# A minibinder against Sulfobacillus UreE

The starting design is a 67-residue minibinder that lays three strands and a helix against the urease accessory protein UreE from Sulfobacillus.

Target: MQTLTINQVLRRYNATTDTKLTEWIDMDVDQCEKTRWKAITNLGRVVIIDLPRHVRISHEDVVYEDDGRVIVARVKPHWVLVMKPKTFHEMGSLCYHIGNLHQPCLVQEQEVFTPNEEFLKSLADSLSVSYSLEERILPQGFATKSRSQHVHHV

Starting design: GYKIIGPAAEDAEENGEKVILLIVFMRNGDRVEAQEVWKEKVSELTEKDKELIKEIREDFKEWKASQ

Backbone model:
């Protein structure tokens, strides 16, 4: 098999318009923060990831393309805590205390995603906030900015 | 990754009704971003909510002053 070196992200994958043969590089969530590693595609192709300092591969980035195929990254599902505050007070107190613990998180559509850590479970319990351990795909791990619906003039 | 600096609470109006917006400020390196995470009618705030809003506003004011 031929070894390829990947040194850039070309474009986003679009399942509707991309009709070529698709090879996949499966990524751990931690690899969303990395610039160098060795991968093997689902078809057995060895790929060397060697990115510039400020370039990162995210879920469904196209990293190689020729006339016959694309090679696309996909982030493997990983276990996260999904906290589900149901009131203003639950959401506010949760965000306040997670901030005090300096933990990465993602807030999306009234759900708060955190790493699977026992002290975060204990926090949720102390605040009476429901949570579950779920397997999710976070497209850029915890490096993804939450979607903003409104920009305040603070 | 993005980490919460702290929440803020902002007064607003929507469809003629007063609301309170819960805003979360997050940092990743030099970048600070804000995100609305909850909207609640002022008429429906409990006493616990009002106490939390006061605490949030005090802490946020101190953070802003330290910048």
């Amino acid at each position: 098999m031929q070894t390829l070196t990947i040194n850039q992200v070309l474009r986003r994958y679009n399942a509707t318009t991309d009709t070529k043969l698709t090879e996949w590089i499966d990524m751990d969530v931690d690899q969303c923060e990395k610039t160098r590693w060795k991968a093997i595609t689902n078809l057995g192709r060895v790929v060397i990831i060697d990115l510039p300092r400020h370039v990162r591969i995210s879920h469904e980035d196209v990293v190689y393309e020729d006339d016959g195929r694309v090679i696309v990254a996909r982030v493997k599902p990983h276990w996260v805590l999904v906290m589900k505050p149901k009131t203003f007070h639950e959401m506010g107190s949760l965000c306040y205390h997670i901030g005090n613990l300096h933990q990465p998180c993602l807030v999306q559509e009234q759900e708060v995603f955190t790493p699977n850590e026992e002290f975060l479970k204990s926090l949720a319990d102390s605040l009476s906030v429901s949570y579950s351990l779920e397997e999710r795909i976070l497209p850029q791990g915890f490096a993804t900015k939450s979607r903003s619906q409104h920009v305040h003039h603070v | 990754g993005y980490k919460i600096i702290g929440p803020a609470a902002e007064d607003a109006e929507e469809n003629g009704e007063k609301v309170i917006l819960l805003i979360v400020f997050m940092r990743n390196g030099d970048r600070v971003e804000a995100q609305e995470v909850w909207k609640e009618k002022v008429s429906e705030l409990t006493e616990k909510d009002k106490e939390l809003i006061k605490e949030i506003r005090e802490d946020f004011k101190e953070w802003k002053a330290s910048q």

The binder's strands cover the target helix running through F88, M91, G92 and C95, while its own helix meets target H89, S93 and Y96. Near the N-terminus, binder Y2 forms backbone hydrogen bonds with target C105 and F142. All structures and effects described here are predictions from a structural model and have not been verified by experiment.

Each mutant is compared with the parent, the best design up to that point. Mutations are always in the binder, and residues numbered above 67 always belong to the target.

## P7->V and I20->M

P7, in the first strand, rests on Y96, and I20, in the second, on F88. Together these mutations are expected to enhance affinity, and the mutant becomes the parent. V7 reaches C95 as well as Y96, M20 stays on F88, and binder L45 joins it there. Valine suits a strand better than proline and may improve the nonpolar fit, though neither mutation is tested alone.

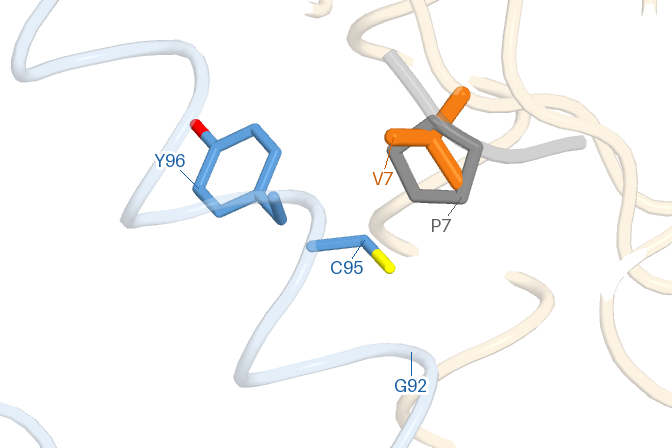
P7->V beside target G92, C95 and Y96, with the old side chain in gray, the new one in orange and target residues in blue. Each close-up shows one of several predicted models, with close polar atoms joined by dashes; the text goes by what most predictions agree on, which may be fewer bonds.

## A34->P and L45->W

A34, in the third strand, has no stable target contact, while loop residue L45 touches F88. The pair is expected to leave affinity about the same, so the parent stays. Neither new residue settles against the target, and the binder shifts, moving Y2 from F142, A143 and T144 toward L106. The contact between L45 and F88 appears dispensable.

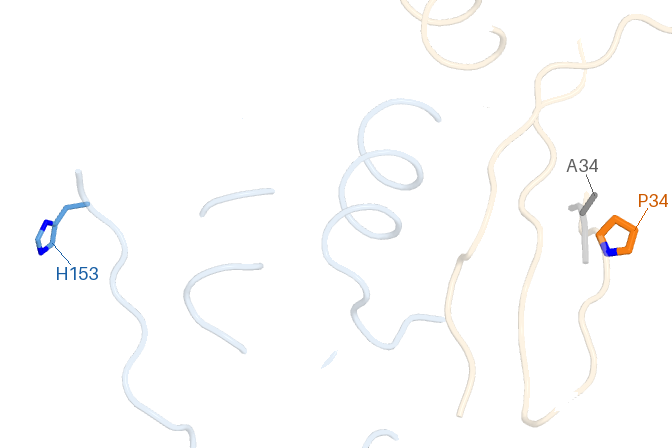
A34->P with target H153.

## G1->A and V7->S

The backbone of G1 hydrogen-bonds to target E33, and V7 lies against C95 and Y96. This mutant is expected to reduce affinity sharply and is dropped. The model finds no reliable placement for it. Serine may be too small and polar for this patch, or the terminus may need glycine's flexibility.

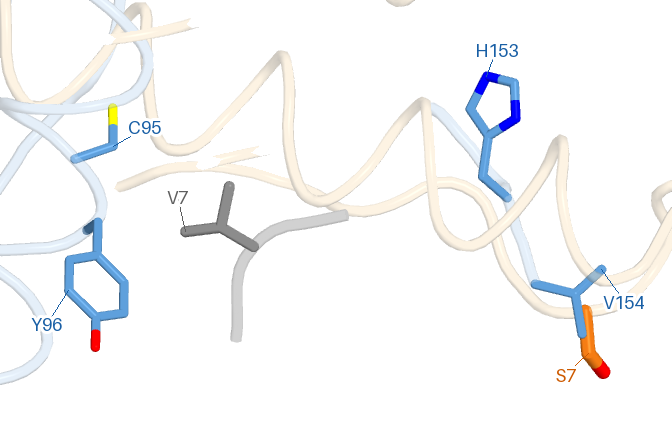
V7->S laid onto the parent's pose, with target C95, Y96, H153 and V154.

## L22->R and N28->H

L22, in the second strand, sits against F88, M91 and G92, while N28 grazes target E33 and A143. A large reduction in affinity is expected, and the parent is retained. The binder moves, and neither new side chain holds a contact. A charge facing the nonpolar side of the target helix is the likelier cause, although H28 may contribute.

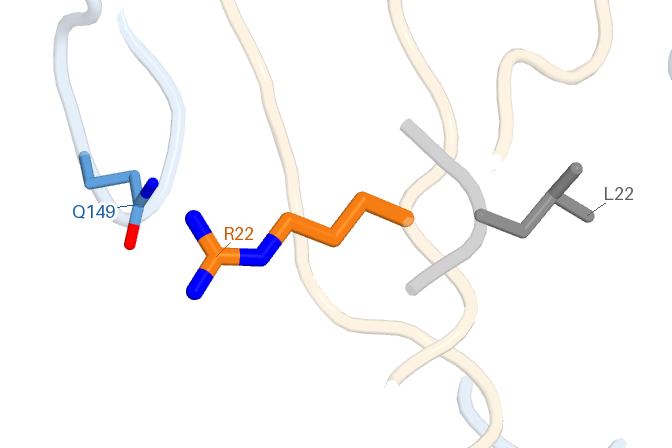
L22->R with target Q149, the old binder laid onto the new pose.

## E36->V and D59->N

E36 makes no lasting target contact, whereas D59, in the helix, touches Y96 and hydrogen-bonds to it. Expected affinity is essentially unchanged, and neither mutation is kept. V36 stays clear of the target, and N59 touches Y96 without the hydrogen bond, suggesting that this bond matters little. Binder Y2 again slides toward L106.

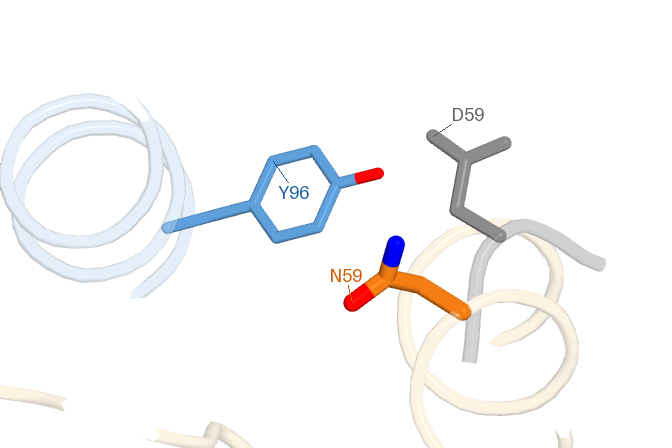
D59->N beside target Y96.

## I4->V and L45->I

I4, in the first strand, fits against C95, G99 and C105, and L45 touches F88. These mutations are expected to have little effect on affinity, so the parent stands. In a shifted pose, V4 loses C95 but holds G99 and C105, while I45 stays on F88. A shorter branched side chain seems adequate at position 4.

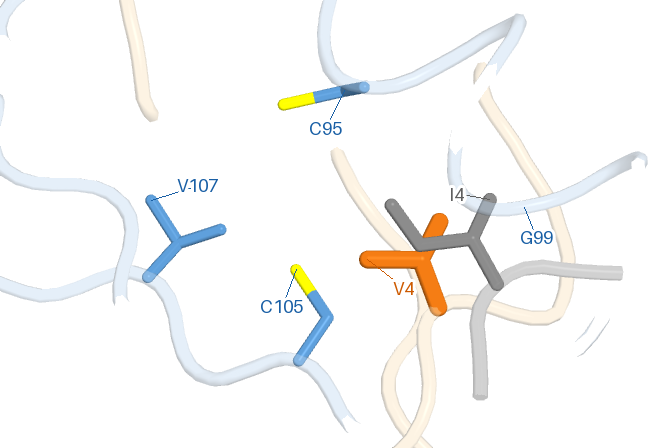
I4->V with target C95, G99, C105 and V107.

## E33->L and I53->M

Binder E33, in the third strand, only brushes K145 in this parent, and helix residue I53 rests on F88. No real change in affinity is expected, and the mutant is set aside. L33 lies against K145 and M53 against F88. The negative charge at binder position 33 apparently adds little.

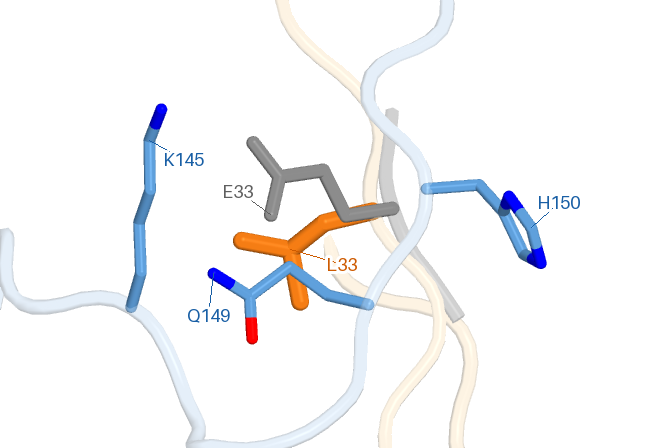
Binder E33->L with target K145, Q149 and H150.

## L45->K and D59->N

L45 contacts F88, and D59 hydrogen-bonds to Y96. Affinity is expected to hold roughly level, leaving the parent in place. K45 comes away from the target while binder L52 picks up F88, and this time N59 keeps the hydrogen bond. Asparagine is tolerated with or without that bond, so both positions look peripheral.

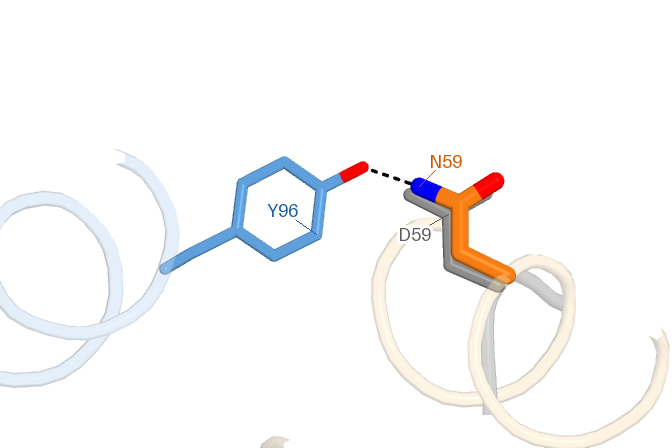
D59->N next to target Y96.

## K3->E and V37->F

K3 lies along the target loop of H102, Q103 and P104, and V37, in the third strand, meets M91 and V107. The combination is expected to reduce affinity and is discarded. E3 hydrogen-bonds to H102 but leaves the rest of that loop. F37 additionally reaches C95, yet the binder shifts, with V7 losing C95 and L22 losing M91 and G92. The ring may crowd its neighbors off the helix, though the charge reversal could also be responsible.

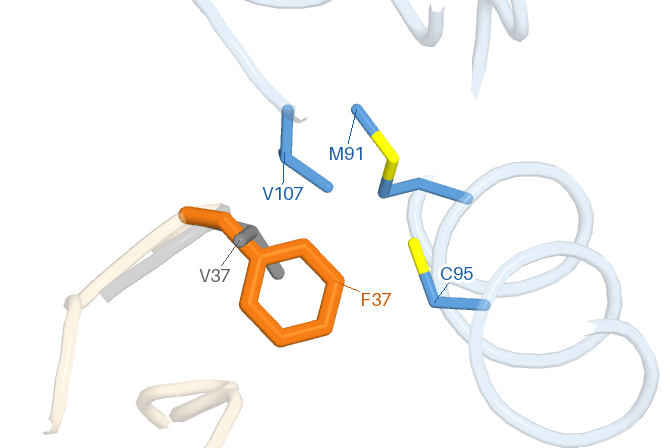
V37->F with target M91, C95 and V107.

## I23->R and E40->F

I23 has no steady partner on the target, and E40, in the third strand, skims F88. Here the mutations are expected to reduce affinity greatly, and the parent continues. F40 settles on F88, R23 makes no stable contact, and binder Y2 slides away from F142. Similar shifts are harmless in other mutants, so the contacts do not explain the loss.

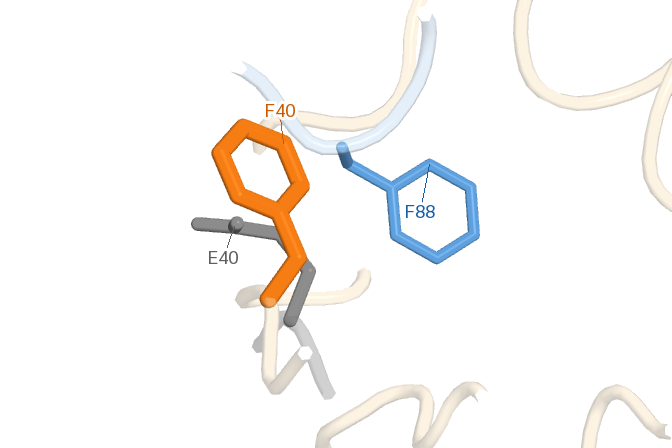
E40->F beside target F88.

## L21->V and R31->Q

L21 and R31, in the second and third strands, both lack persistent target contacts. The mutant is expected to match the parent's affinity and is not adopted. Neither replacement engages the target. The pose adjusts, with binder E55 gaining a hydrogen bond to Y96 and V7 losing C95, to no apparent net effect.

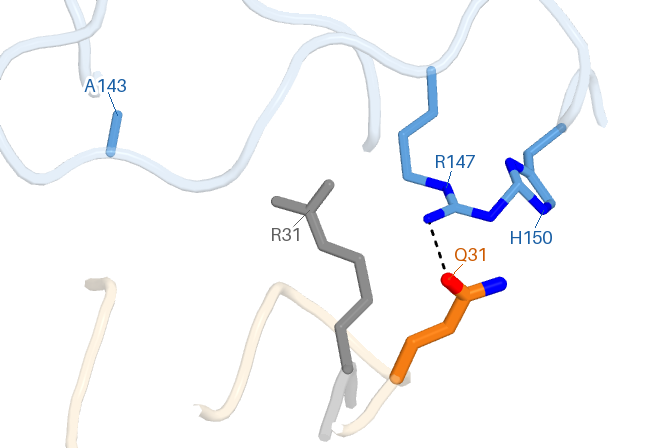
R31->Q with target A143, R147 and H150.

## Y2->W and L52->Q

Y2 pairs its backbone with C105 and F142 and leans on A143, T144 and K145. L52, in the helix, touches H89 and G92. This pair is expected to enhance affinity and is carried forward as the new parent.

W2 preserves the backbone pairing, lies against L106 and A143, and adds a hydrogen bond to the A143 backbone. Q52 keeps leucine's contacts while hydrogen-bonding to S93 and the H89 backbone. Binder V7 loses Y96. The indole NH and the glutamine amide both plausibly satisfy polar groups at the interface edges, but their contributions cannot be separated.

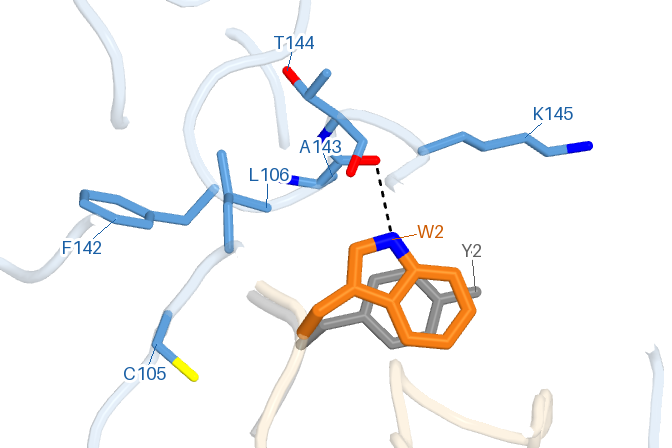
Y2->W with target C105, L106, F142, A143, T144 and K145.

## V7->L and L22->W

V7 now touches C95, and L22 covers F88, M91 and G92. Enlarging both is expected to be neutral for affinity, so the parent is unchanged. L7 moves to G92 and Y96, while W22 retains leucine's partners and hydrogen-bonds to the F88 backbone. Binder D49 loses its hydrogen bond to the H89 backbone. This face seems to accept larger hydrophobic residues without rewarding them.

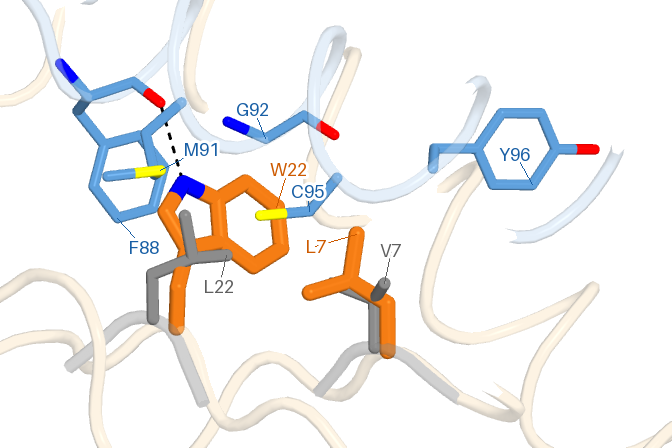
L22->W and V7->L with target F88, M91, G92, C95 and Y96.

## I4->L and K48->R

I4 contacts C95, G99 and C105, and helix residue K48 lies on H89. These conservative mutations are expected to reduce affinity and are not kept. L4 trades G99 for I98, R48 remains on H89, and binder Q52 loses its hydrogen bonds to H89 and S93. Position 4 may prefer the beta branching of isoleucine and valine, or arginine may disturb the neighboring Q52.

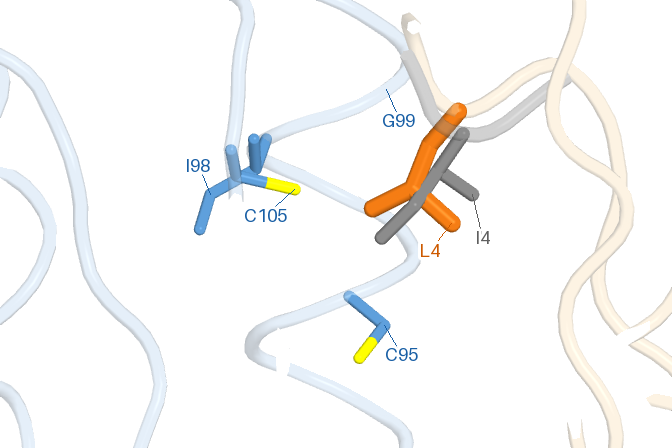
I4->L with target C95, I98, G99 and C105.

## K3->H and D59->S

K3 runs along H102, Q103 and P104, while D59 has only a glancing contact with Y96 in this parent. Affinity is expected to stay much as it is, and the parent remains. H3 covers the same loop and S59 still grazes Y96. Covering the loop probably matters more than lysine's charge.

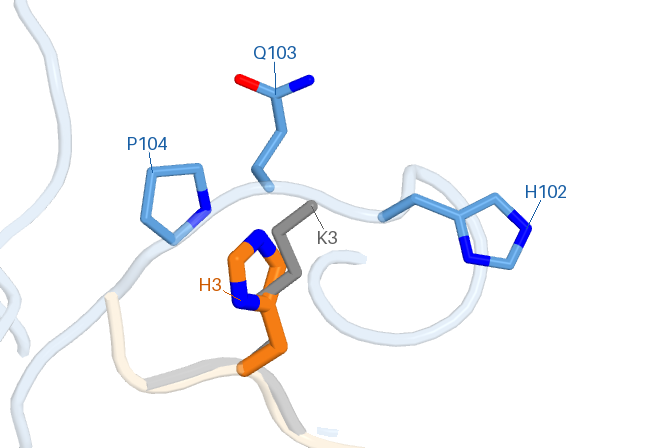
K3->H with target H102, Q103 and P104.

## M20->F and W38->F

M20 rests on F88, and W38, in the third strand, spreads over P85, K86, T87, F88, M91 and Q110. Reduced affinity is expected, and the mutant is dropped. F20 stays on F88, but F38 no longer reaches P85, and binder K48, D49 and Q52 all lose interactions with H89. The smaller ring may underfill the site at 38, or F20 may push the binder's helix aside.

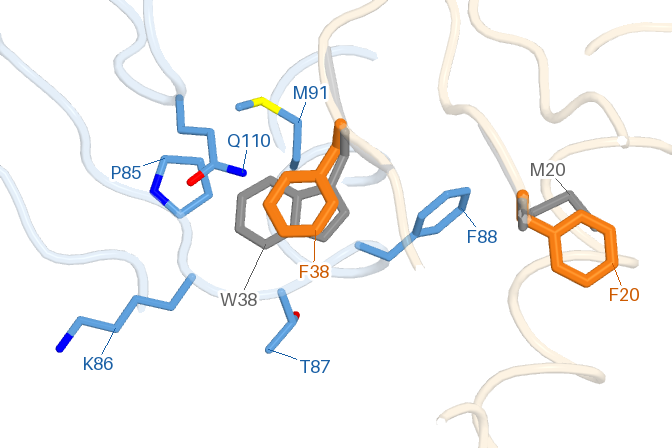
W38->F and M20->F with target P85, K86, T87, F88, M91 and Q110.

## M20->I and Q52->R

M20 touches F88, and Q52 contacts H89 and G92, hydrogen-bonding to S93 and the H89 backbone. The expected affinity is comparable to that of the parent, which is retained. I20, the original residue, still meets F88. R52 keeps H89 and the bond to S93 but gives up G92 and the backbone bond, while binder V7 regains Y96. Isoleucine and a different long hydrogen-bond donor thus seem workable together.

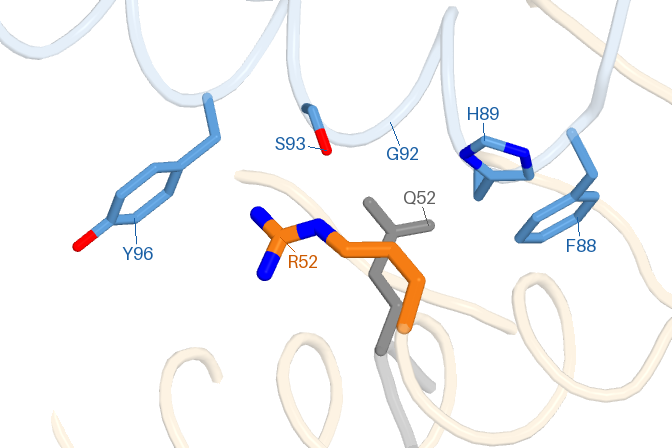
Q52->R with target F88, H89, G92, S93 and Y96.

## L22->F and Q35->E

L22 lies on F88, M91 and G92, while Q35, in the third strand, hydrogen-bonds to S146 and the V107 backbone. The mutations are expected to reduce affinity substantially, and both are discarded. F22 extends to C95, but binder V7 loses C95 and V37 loses M91. E35 forfeits the hydrogen bonds and only skirts K145, S146 and R147. Since tryptophan is tolerated at 22 in another mutant, suspicion falls on glutamate, which cannot donate a hydrogen bond as glutamine does.

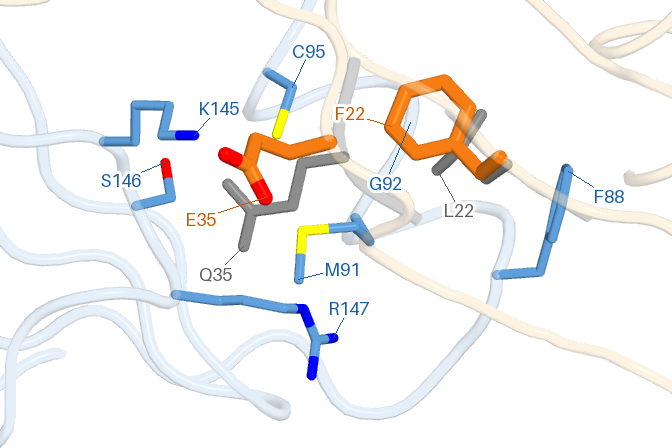
L22->F and Q35->E with target F88, M91, G92, C95, K145, S146 and R147.

## M20->H and E40->S

M20 sits on F88, which E40 touches only lightly. A steep drop in affinity is expected, so the parent is kept. H20 and S40 keep similar contacts with F88, but binder K48 leaves H89 and D49 loses its bond to the H89 backbone. A ring at 20 may unsettle this corner, since F20 accompanies the same losses. However, both mutants that replace E40 also fare badly, so the cause remains open.

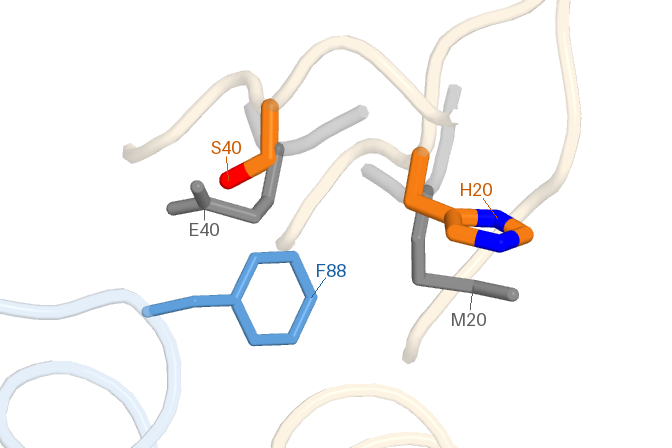
M20->H and E40->S beside target F88.

## The final design

The best design carries Y2->W, P7->V, I20->M and L52->Q. It has a confidently modelled interface and is expected to enhance affinity over the starting design.

Final design: GWKIIGVAAEDAEENGEKVMLLIVFMRNGDRVEAQEVWKEKVSELTEKDKEQIKEIREDFKEWKASQ

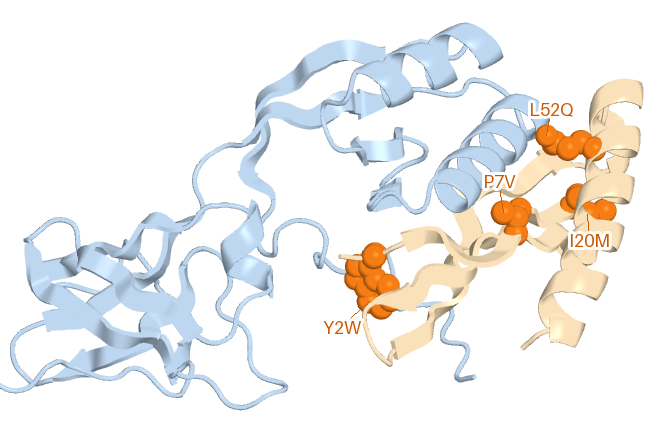
The final complex, with the target in pale blue, the binder in pale orange and side chains that differ from the start as orange spheres.

## What the target wants

The predictions favor hydrophobic cover along the target helix from F88 to G99: isoleucine or valine at binder position 4, valine or leucine at 7, methionine or isoleucine at 20, leucine or tryptophan at 22, valine at 37 and tryptophan at 38.

Around this patch they favor well-placed hydrogen bonds. These come from backbone pairing and a tryptophan at position 2, glutamine at 35 for V107 and S146, and glutamine or arginine at 52 for S93. Lysine or histidine at 3 covers the H102 loop, while binder positions 33, 45 and 59 appear permissive.

Because mutations come in pairs, the warnings are inferences. The predictions argue against serine at 7, arginine at 22, glutamate at 3 or 35, leucine at 4, rings at 20 or 37, a smaller ring at 38 and replacing E40. Extra bulk is not favored when it displaces neighboring side chains from the target helix.